# Binder variants against a bacterial anaerobic benzoate catabolism transcriptional regulator

Target sequence: MAPIDDFPIRLGRILRKARTSKGLSQEKLAELAGLHRTYIGMVERGEKNISLINYVRISLALDTPPQEFIAELYNNASTTTHIT

Starting binder sequence: EPPIRWRKVVGLSKETGDAFIWMAPESERARIEEVVDMSPEGRREGARRLKALVRAATPEERRAVLDFFRSMEERGRTQNLIFDLPVPISELQ

Structure prediction before any mutation:
Amino acid sequence: MAPIDDFPIRLGRILRKARTSKGLSQEKLAELAGLHRTYIGMVERGEKNISLINYVRISLALDTPPQEFIAELYNNASTTTHIT
Amino acid sequence: EPPIRWRKVVGLSKETGDAFIWMAPESERARIEEVVDMSPEGRREGARRLKALVRAATPEERRAVLDFFRSMEERGRTQNLIFDLPVPISELQ
């Protein structure tokens, strides 16, 4: 798996952590963001490249500015190489 | 040792035709081009879709998108971030 393929996986993990830390189910987050639960699941597992508007909708539903998730990804990515 | 320089691209997905955001180290820039349509035509269509997306968004969503873009632009001046947007932020307001 190439490093470019890691972006959806890394972002999905950050979003899942944020959701669970707020005690929200995937279904509840989907309801708050106006999205399908299946989409939330796919995004969190890194199976879908999130669209910009859906990323913003999820961030608003989590009461967290979108730039904060990207900042976390930005810092963490410098410490990990994904090689098999 | 210089920090990793990141590229964040807002653009048109080659697979879906949706506007999306993608991020990778600058050393892997060519791989971004595999998923984002970086051709002149792709950039024009990406800009068009981004304008339409912002126009259709709620006021809260629009504000969040613009604040997000401005934050990325500001970080480019003070951090190792390249923010690649197919249209100036001023055209999205």

All structures and binding outcomes here are computed predictions about the interface, and none has been measured in an experiment.

## 1. E1S

What does E1S, at the binder's N-terminus, do to the complex?

Predicted affinity stays about the same. Neither glutamate nor serine keeps a lasting contact with the target from this loop position, so losing the charge appears to matter little. The starting design remains the running best.

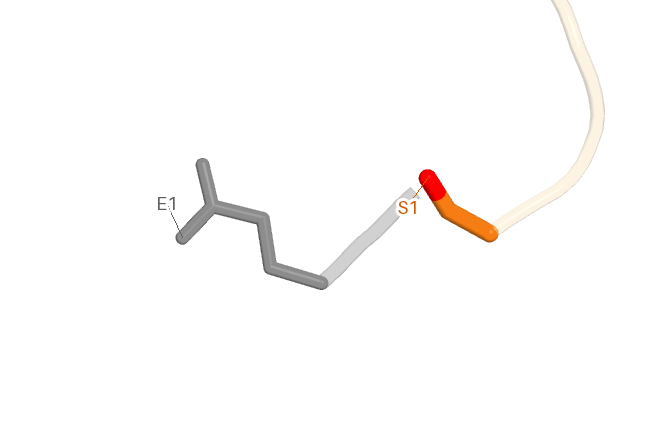
E1S is shown with the old binder laid onto the new pose, the old side chain gray and the new one orange; target residues are blue in close-ups, but none is near enough to draw here. Only one of the repeated predictions is pictured each time, with dashes for its possible hydrogen bonds; the discussion ignores those that don't recur across predictions.

## 2. I32A and F69Y

How does the binder fare with I32A in helix 1 and F69Y in helix 3?

Predicted affinity decreases sharply, and neither change is kept. In the running best, binder F69 rests against target L52, while binder I32 has no consistent target contact. The variant cannot be placed reliably on the target, and this pairing alone does not show which change is responsible.

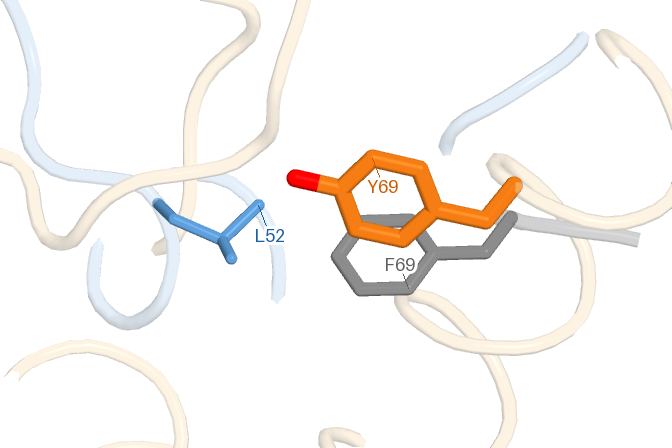
F69Y is shown beside target L52, with the variant laid onto the earlier design's pose.

## 3. F69Y

What happens when F69Y is made on its own?

It is predicted to destabilize the complex severely and is dropped. Again no reliable binding arrangement emerges, so I32A is not needed for the loss. Tyrosine differs from phenylalanine only by a hydroxyl, which suggests that the nonpolar surroundings near target L52 offer that group neither room nor a hydrogen-bond partner.

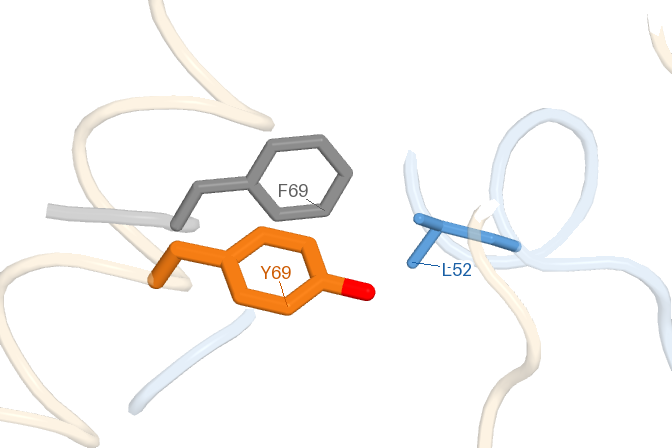
F69Y is shown with target L52.

## 4. R75K

What follows from R75K, which keeps a positive charge in the binder's helix 3?

Predicted affinity decreases greatly, so arginine stays. Binder R75 only grazes target Q67 and A71, and lysine holds no lasting contact. The binder also shifts, and its M72 loses contact with target Q67. Arginine's longer reach may help seat the helix, though such light contacts hardly explain so large a loss.

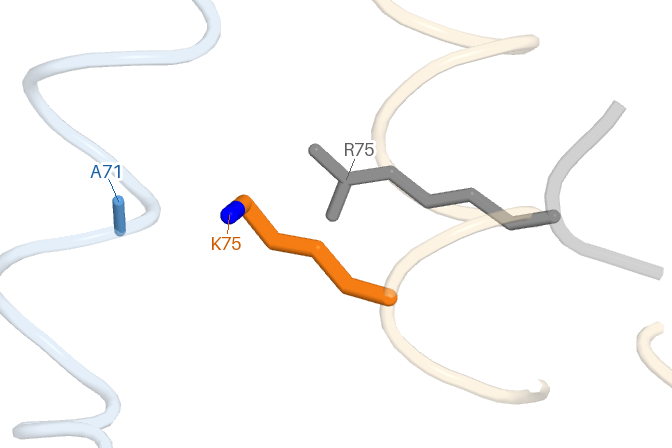
R75K is shown near target A71, with the old binder laid onto the new pose.

## 5. N80Y

How does the complex respond to N80Y in a binder loop?

The change is predicted to destabilize it strongly and is not retained. Tyrosine preserves asparagine's backbone hydrogen bond to target Y74 and adds packing against target P3 and Y74. The binder moves, bringing its R31 against target M1 and its I82 against target I4. These gains do not explain the result, but they show that a broader interface need not be a more favorable one.

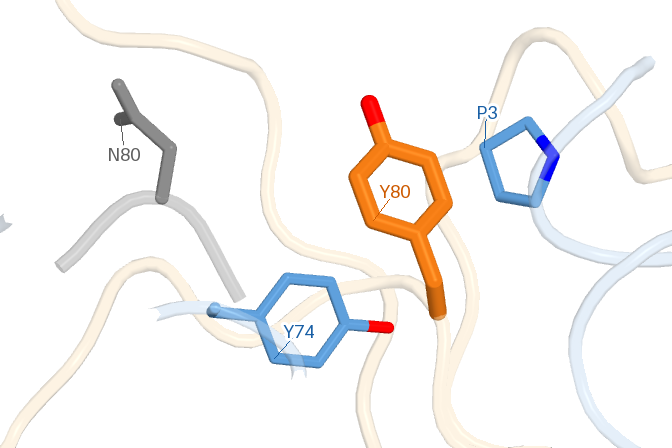
N80Y is shown with target P3 and Y74, with the old binder laid onto the new pose.

## 6. E61M

What is the effect of E61M in the binder's helix 3?

Predicted affinity decreases steeply, leaving the running best unchanged. Binder E61 lies against target I53 and forms a salt bridge with target R57. Methionine touches target I53, V56 and R57 but has no charge to pair with the arginine. Elsewhere, binder F20 and I21 gain contacts with target N49 and L52, respectively. The salt bridge appears to be worth more than the added packing.

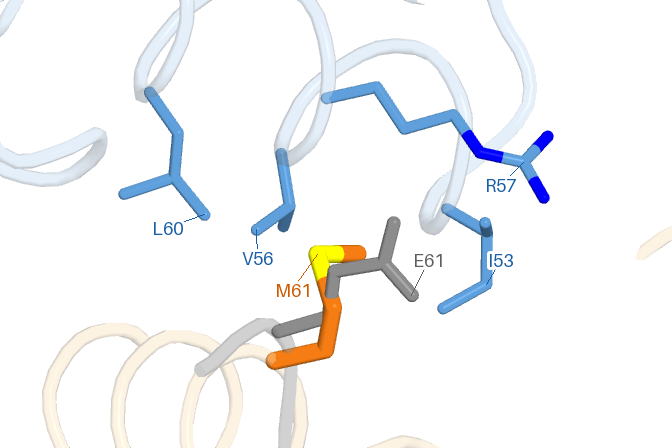
E61M is shown among target I53, V56, R57 and L60.

## 7. F68W

What comes of F68W, which enlarges an aromatic side chain in the binder's helix 3?

A large decrease in predicted affinity rules it out. Binder F68 nestles among target L52, Y55, P66, Q67 and I70, whereas the tryptophan variant finds no dependable placement. This mostly hydrophobic pocket probably fits a single ring closely and cannot accommodate the wider indole.

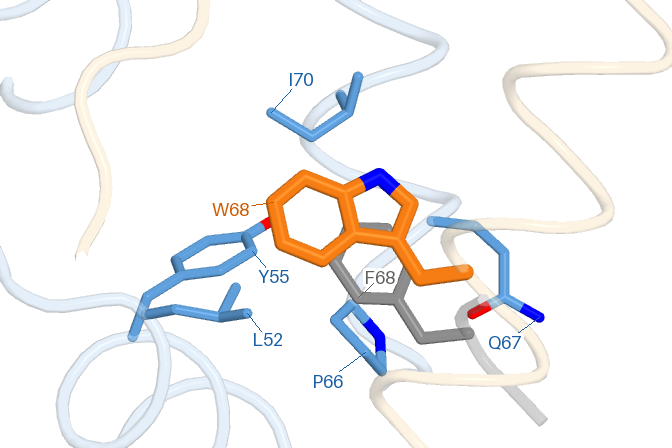
F68W is shown with target L52, Y55, P66, Q67 and I70.

## 8. I21Y

How does I21Y, in the binder's strand 2, compare with the running best?

It is predicted to destabilize the complex greatly and is set aside. Isoleucine only brushes target F7 and I50, while tyrosine leans on target L52 in a shifted pose. Binder W22 gains contact with target I50, but binder E61 and M72 lose their packing against target I53 and Q67. Accommodating the hydroxyl-bearing ring may pull helix 3 out of position.

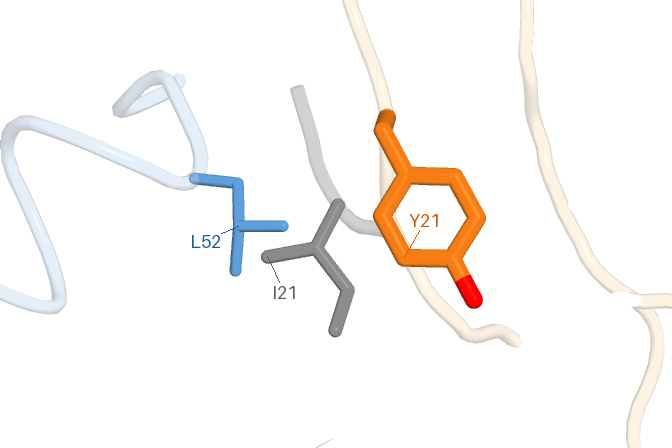
I21Y is shown next to target L52.

## 9. E61L

What does E61L, a branched hydrophobic replacement in the binder's helix 3, do?

Predicted affinity decreases by a wide margin, and glutamate stays. Leucine contacts target V56, giving up both the packing against target I53 and the salt bridge to target R57. As the binder shifts, its I21 reaches target L52 and its M72 and L81 reach target Y74, while its E60 and M72 part from target L60 and Q67. Together with E61M, this points to a need for the negative charge.

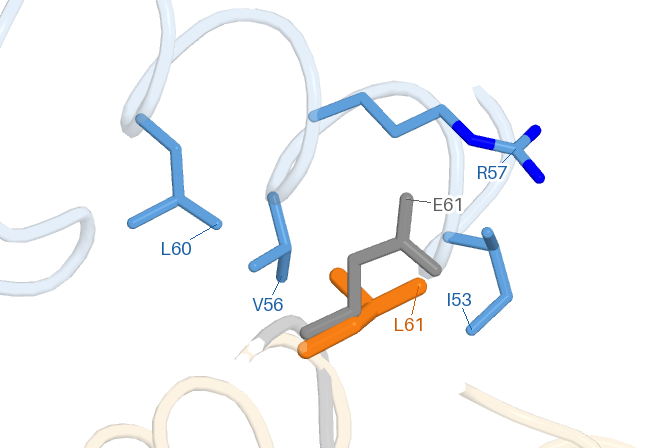
E61L is shown with target I53, V56, R57 and L60.

## 10. W22R

What happens with W22R in the binder's strand 2?

Arginine is predicted to destabilize the complex severely and is not adopted. Binder W22 spreads across target I4, F7, P8 and N49, and the variant has no well-defined position on the target. A flexible, charged side chain is probably a poor substitute for a broad ring on this largely nonpolar patch.

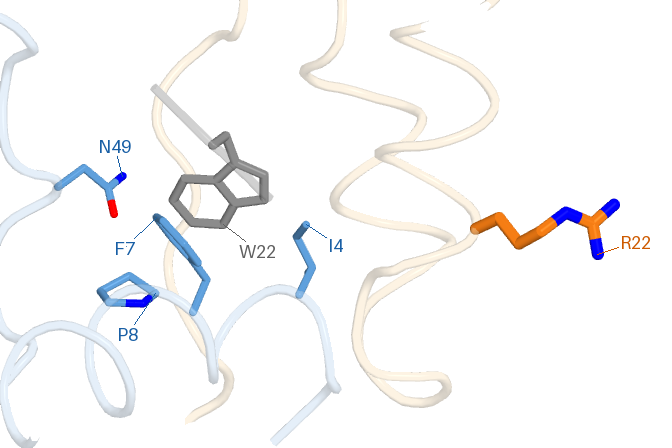
W22R is shown with target I4, F7, P8 and N49, with the variant laid onto the earlier design's pose.

## 11. A57L and M72Q

What results from combining A57L in a binder loop with M72Q in helix 3?

Predicted affinity decreases sharply, and both are discarded. Binder L57 presses against target I53, which alanine only skims. Binder Q72 makes just glancing contact with target Q67, I70 and Y74, replacing methionine's packing against Q67 and I70. In the altered pose, binder P86 meets target S51, but binder E61 and F68 lose their packing with target I53 and L52. Crowding in the loop or added polarity in the helix could be responsible, and this variant cannot separate them.

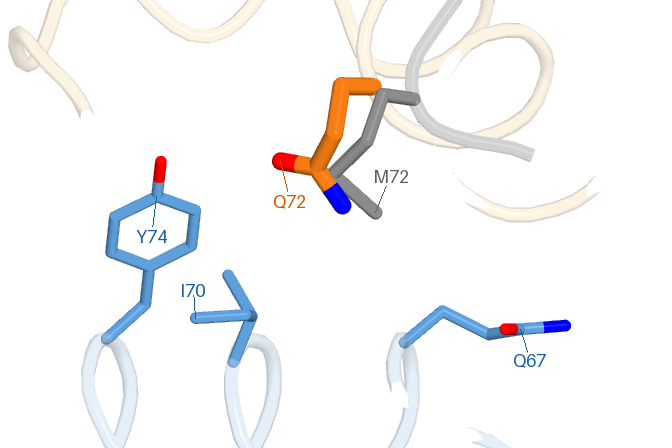
M72Q is shown with target Q67, I70 and Y74.

## 12. W22A and R70L

How does the binder fare with W22A in strand 2 and R70L in helix 3?

The pair is predicted to destabilize the complex strongly, so neither carries forward. No trustworthy bound arrangement emerges. Alanine removes the ring that covers target I4, F7, P8 and N49, whereas binder R70 has no persistent target contact to lose. W22A is thus the likelier cause, although R70L may contribute.

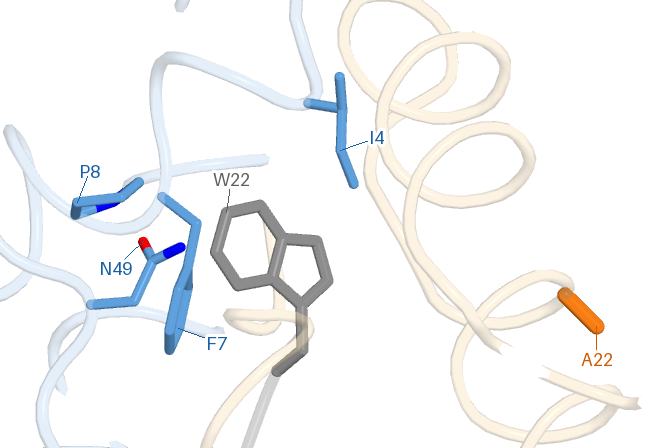
W22A is shown with target I4, F7, P8 and N49, with the variant overlaid on the earlier design's pose.

## 13. W22Q

What about W22Q, which puts a neutral polar side chain in the binder's strand 2?

Predicted affinity decreases greatly, and tryptophan is retained. The variant cannot be positioned with any certainty. Since glutamine is uncharged, arginine's charge is unlikely to be the whole problem in W22R. What these replacements share is the loss of a large aromatic surface against the target patch around F7 and P8.

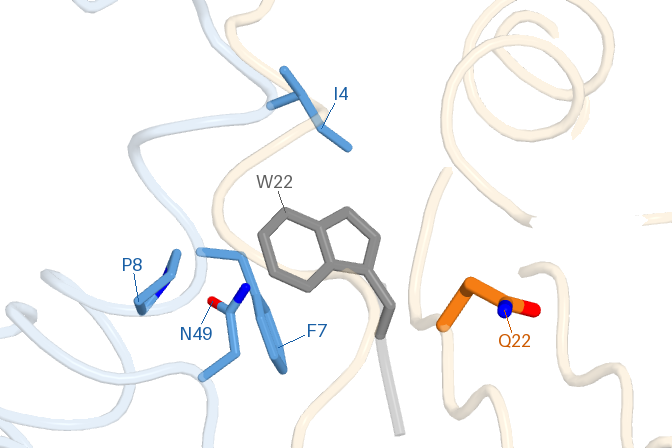
W22Q is shown near target I4, F7, P8 and N49, with the variant laid onto the earlier design's pose.

## 14. A19I

What is the effect of A19I in the binder's strand 2?

Predicted affinity increases, and this variant becomes the running best. Alanine makes a backbone-to-backbone hydrogen bond with target L52. Isoleucine keeps it and adds packing against the same leucine. The pose adjusts, bringing binder K8 and L81 against target Y74 and binder F20 against target N49. Isoleucine is hydrophobic and, being beta-branched, well suited to strands, so it plausibly reinforces the existing backbone pairing.

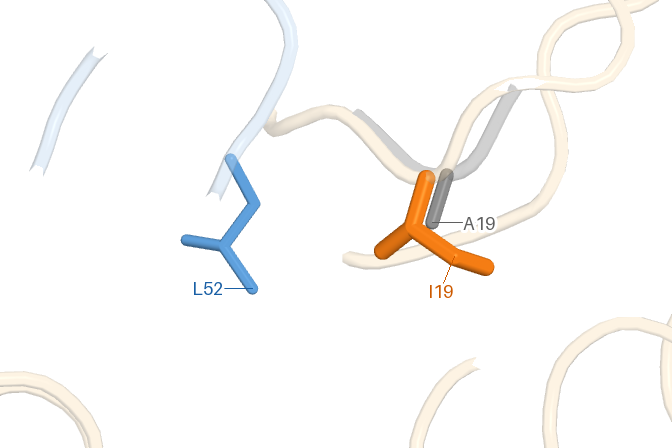
A19I is shown beside target L52.

## 15. R31Y

With A19I in place, what does R31Y in the binder's helix 1 do?

It leaves predicted affinity essentially unchanged and is not kept. In the running best, binder R31 donates a hydrogen bond to the backbone of target D5. Tyrosine instead lies against target I4. Trading a polar contact for a nonpolar one near the target's N-terminus seems to be a roughly even exchange.

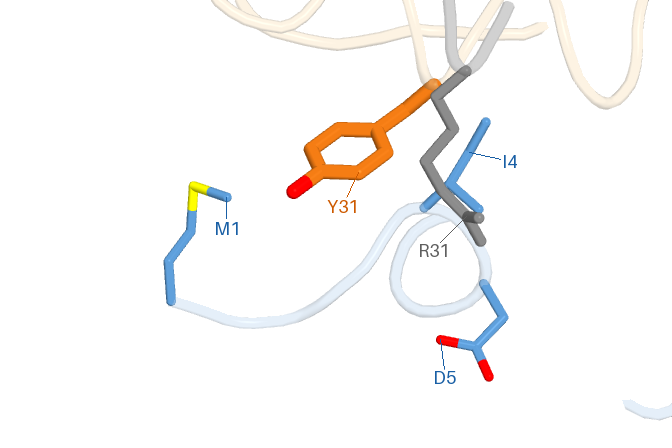
R31Y is shown with target M1, I4 and D5.

## 16. E1S and E60R

How does the complex respond to E1S at the binder's N-terminus together with E60R in helix 3?

The pair is predicted to stabilize the complex, and both join the running best. Binder position 1 still makes no lasting target contact, and binder R60 rests against target L60 just as glutamate does. Because E1S alone is neutral in the starting design, E60R is the likelier source of the gain. The contacts do not explain it, though a less negative binder surface might play a part.

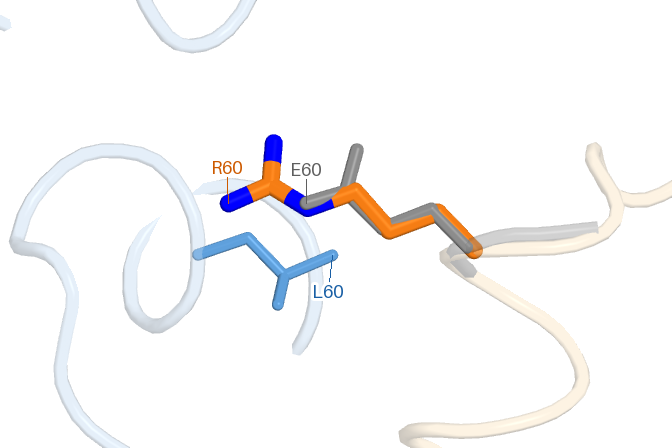
E60R is shown next to target L60.

## 17. F68D

What follows from F68D in the binder's helix 3?

Predicted affinity decreases steeply, so phenylalanine stays. Without the ring that sits among target L52, Y55, P66, Q67 and I70, the variant has no convincing binding mode. Aspartate would leave much of the pocket empty and bring a charge into nonpolar surroundings. Alongside F68W, this suggests that the site selects for both size and hydrophobicity.

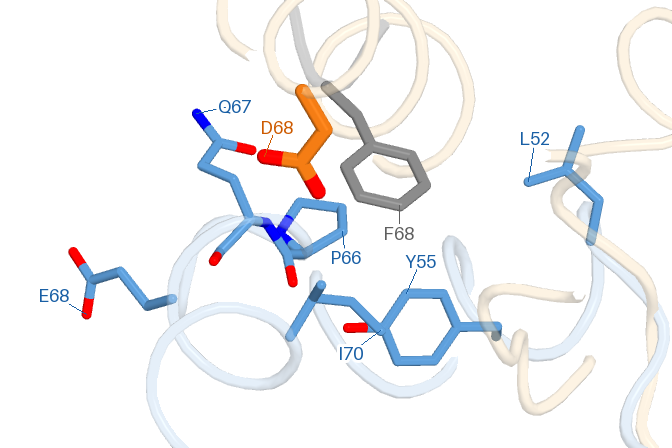
F68D is shown with target L52, Y55, P66, Q67, E68 and I70, with the variant laid onto the earlier design's pose.

## 18. K8F

What happens with K8F in the binder's strand 1?

Predicted affinity increases, and the change enters the running best. Lysine contacts target I70 and Y74 and forms a hydrogen bond with the latter. Phenylalanine retains only the contact with I70, but binder I21 now settles against target F7, I50 and L52. The benefit may come from a more hydrophobic partner for target I70, from closer seating of the binder's strand 2, or from both.

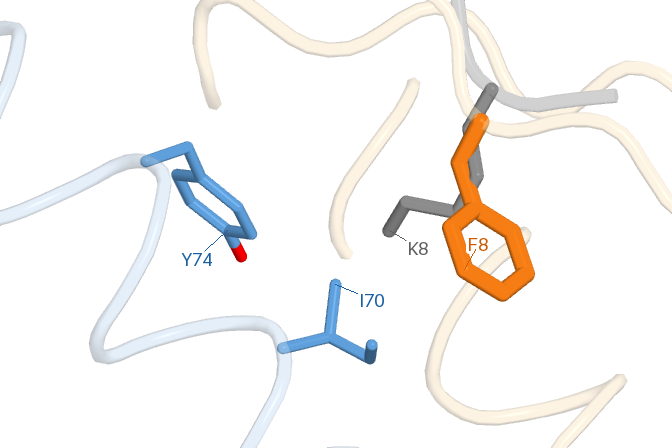
K8F is shown with target I70 and Y74.

## 19. I21F

How does I21F, in the binder's strand 2, compare with the running best?

Predicted affinity holds roughly level, and isoleucine stays. Binder I21 contacts target F7, I50, L52 and Y55 and shares a backbone hydrogen bond with I50. Phenylalanine keeps that packing and reaches target L11, but loses the bond. Binder R75 gains contact with target A71, and binder N80 gains a backbone hydrogen bond to target Y74. Meanwhile, binder M72 and R75 leave target Q67, and R75 loses its salt bridge to target E68.

These gains and losses appear to cancel. The contrast with I21Y may reflect tyrosine's hydroxyl, although the two changes are made in different backgrounds.

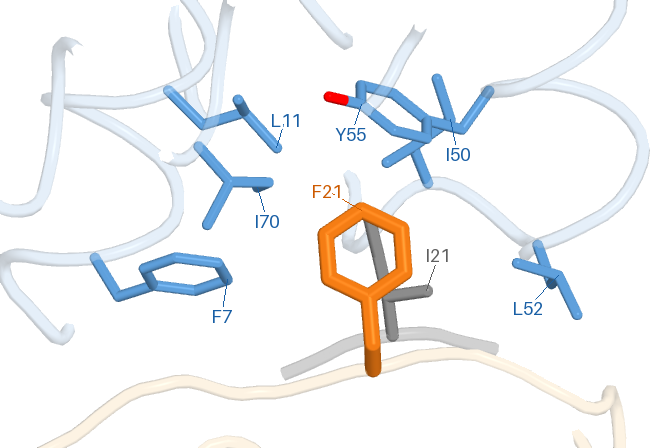
I21F is shown among target F7, L11, I50, L52, Y55 and I70.

## The overall best design

The best design carries E1S, K8F, A19I and E60R. Its predicted affinity is far higher than that of the starting design, and its interface is modelled with confidence.

Final binder sequence: SPPIRWRFVVGLSKETGDIFIWMAPESERARIEEVVDMSPEGRREGARRLKALVRAATPRERRAVLDFFRSMEERGRTQNLIFDLPVPISELQ

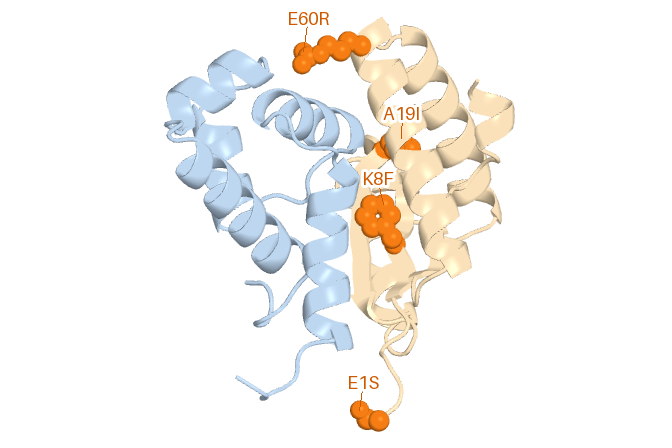
The whole final complex is shown with the target pale blue, the binder pale orange and the side chains that differ from the start as orange spheres.

## What this target wants from a binder

The predictions favor hydrophobic side chains along the binder's strands, supported by backbone hydrogen bonds from binder I19 and I21 to target L52 and I50. Isoleucine is preferred to alanine at binder position 19, and phenylalanine to lysine at position 8, beside target I70. Binder position 21 accepts isoleucine or phenylalanine, while position 22 favors tryptophan over target F7 and P8. Binder W6, M23, Q79 and L81 surround target Y74, though no variant tests them.

On the binder's helix 3, the predictions favor phenylalanine at both 68 and 69, next to target L52. They also favor glutamate at binder position 61, paired with target R57, and arginine at binder position 75, which pairs with target E68 in the final model. Arginine probably helps at binder position 60, while positions 1 and 31 seem indifferent to the changes tried.

The binder changes to avoid, by these predictions, are a larger ring or an acid at 68, tyrosine at 21, 69 or 80, a nonaromatic residue at 22, a hydrophobic replacement at 61, and lysine at 75. A57L with M72Q is also disfavored as a pair. Added packing appears most useful when it leaves the aromatic anchors and the salt bridge to target R57 intact.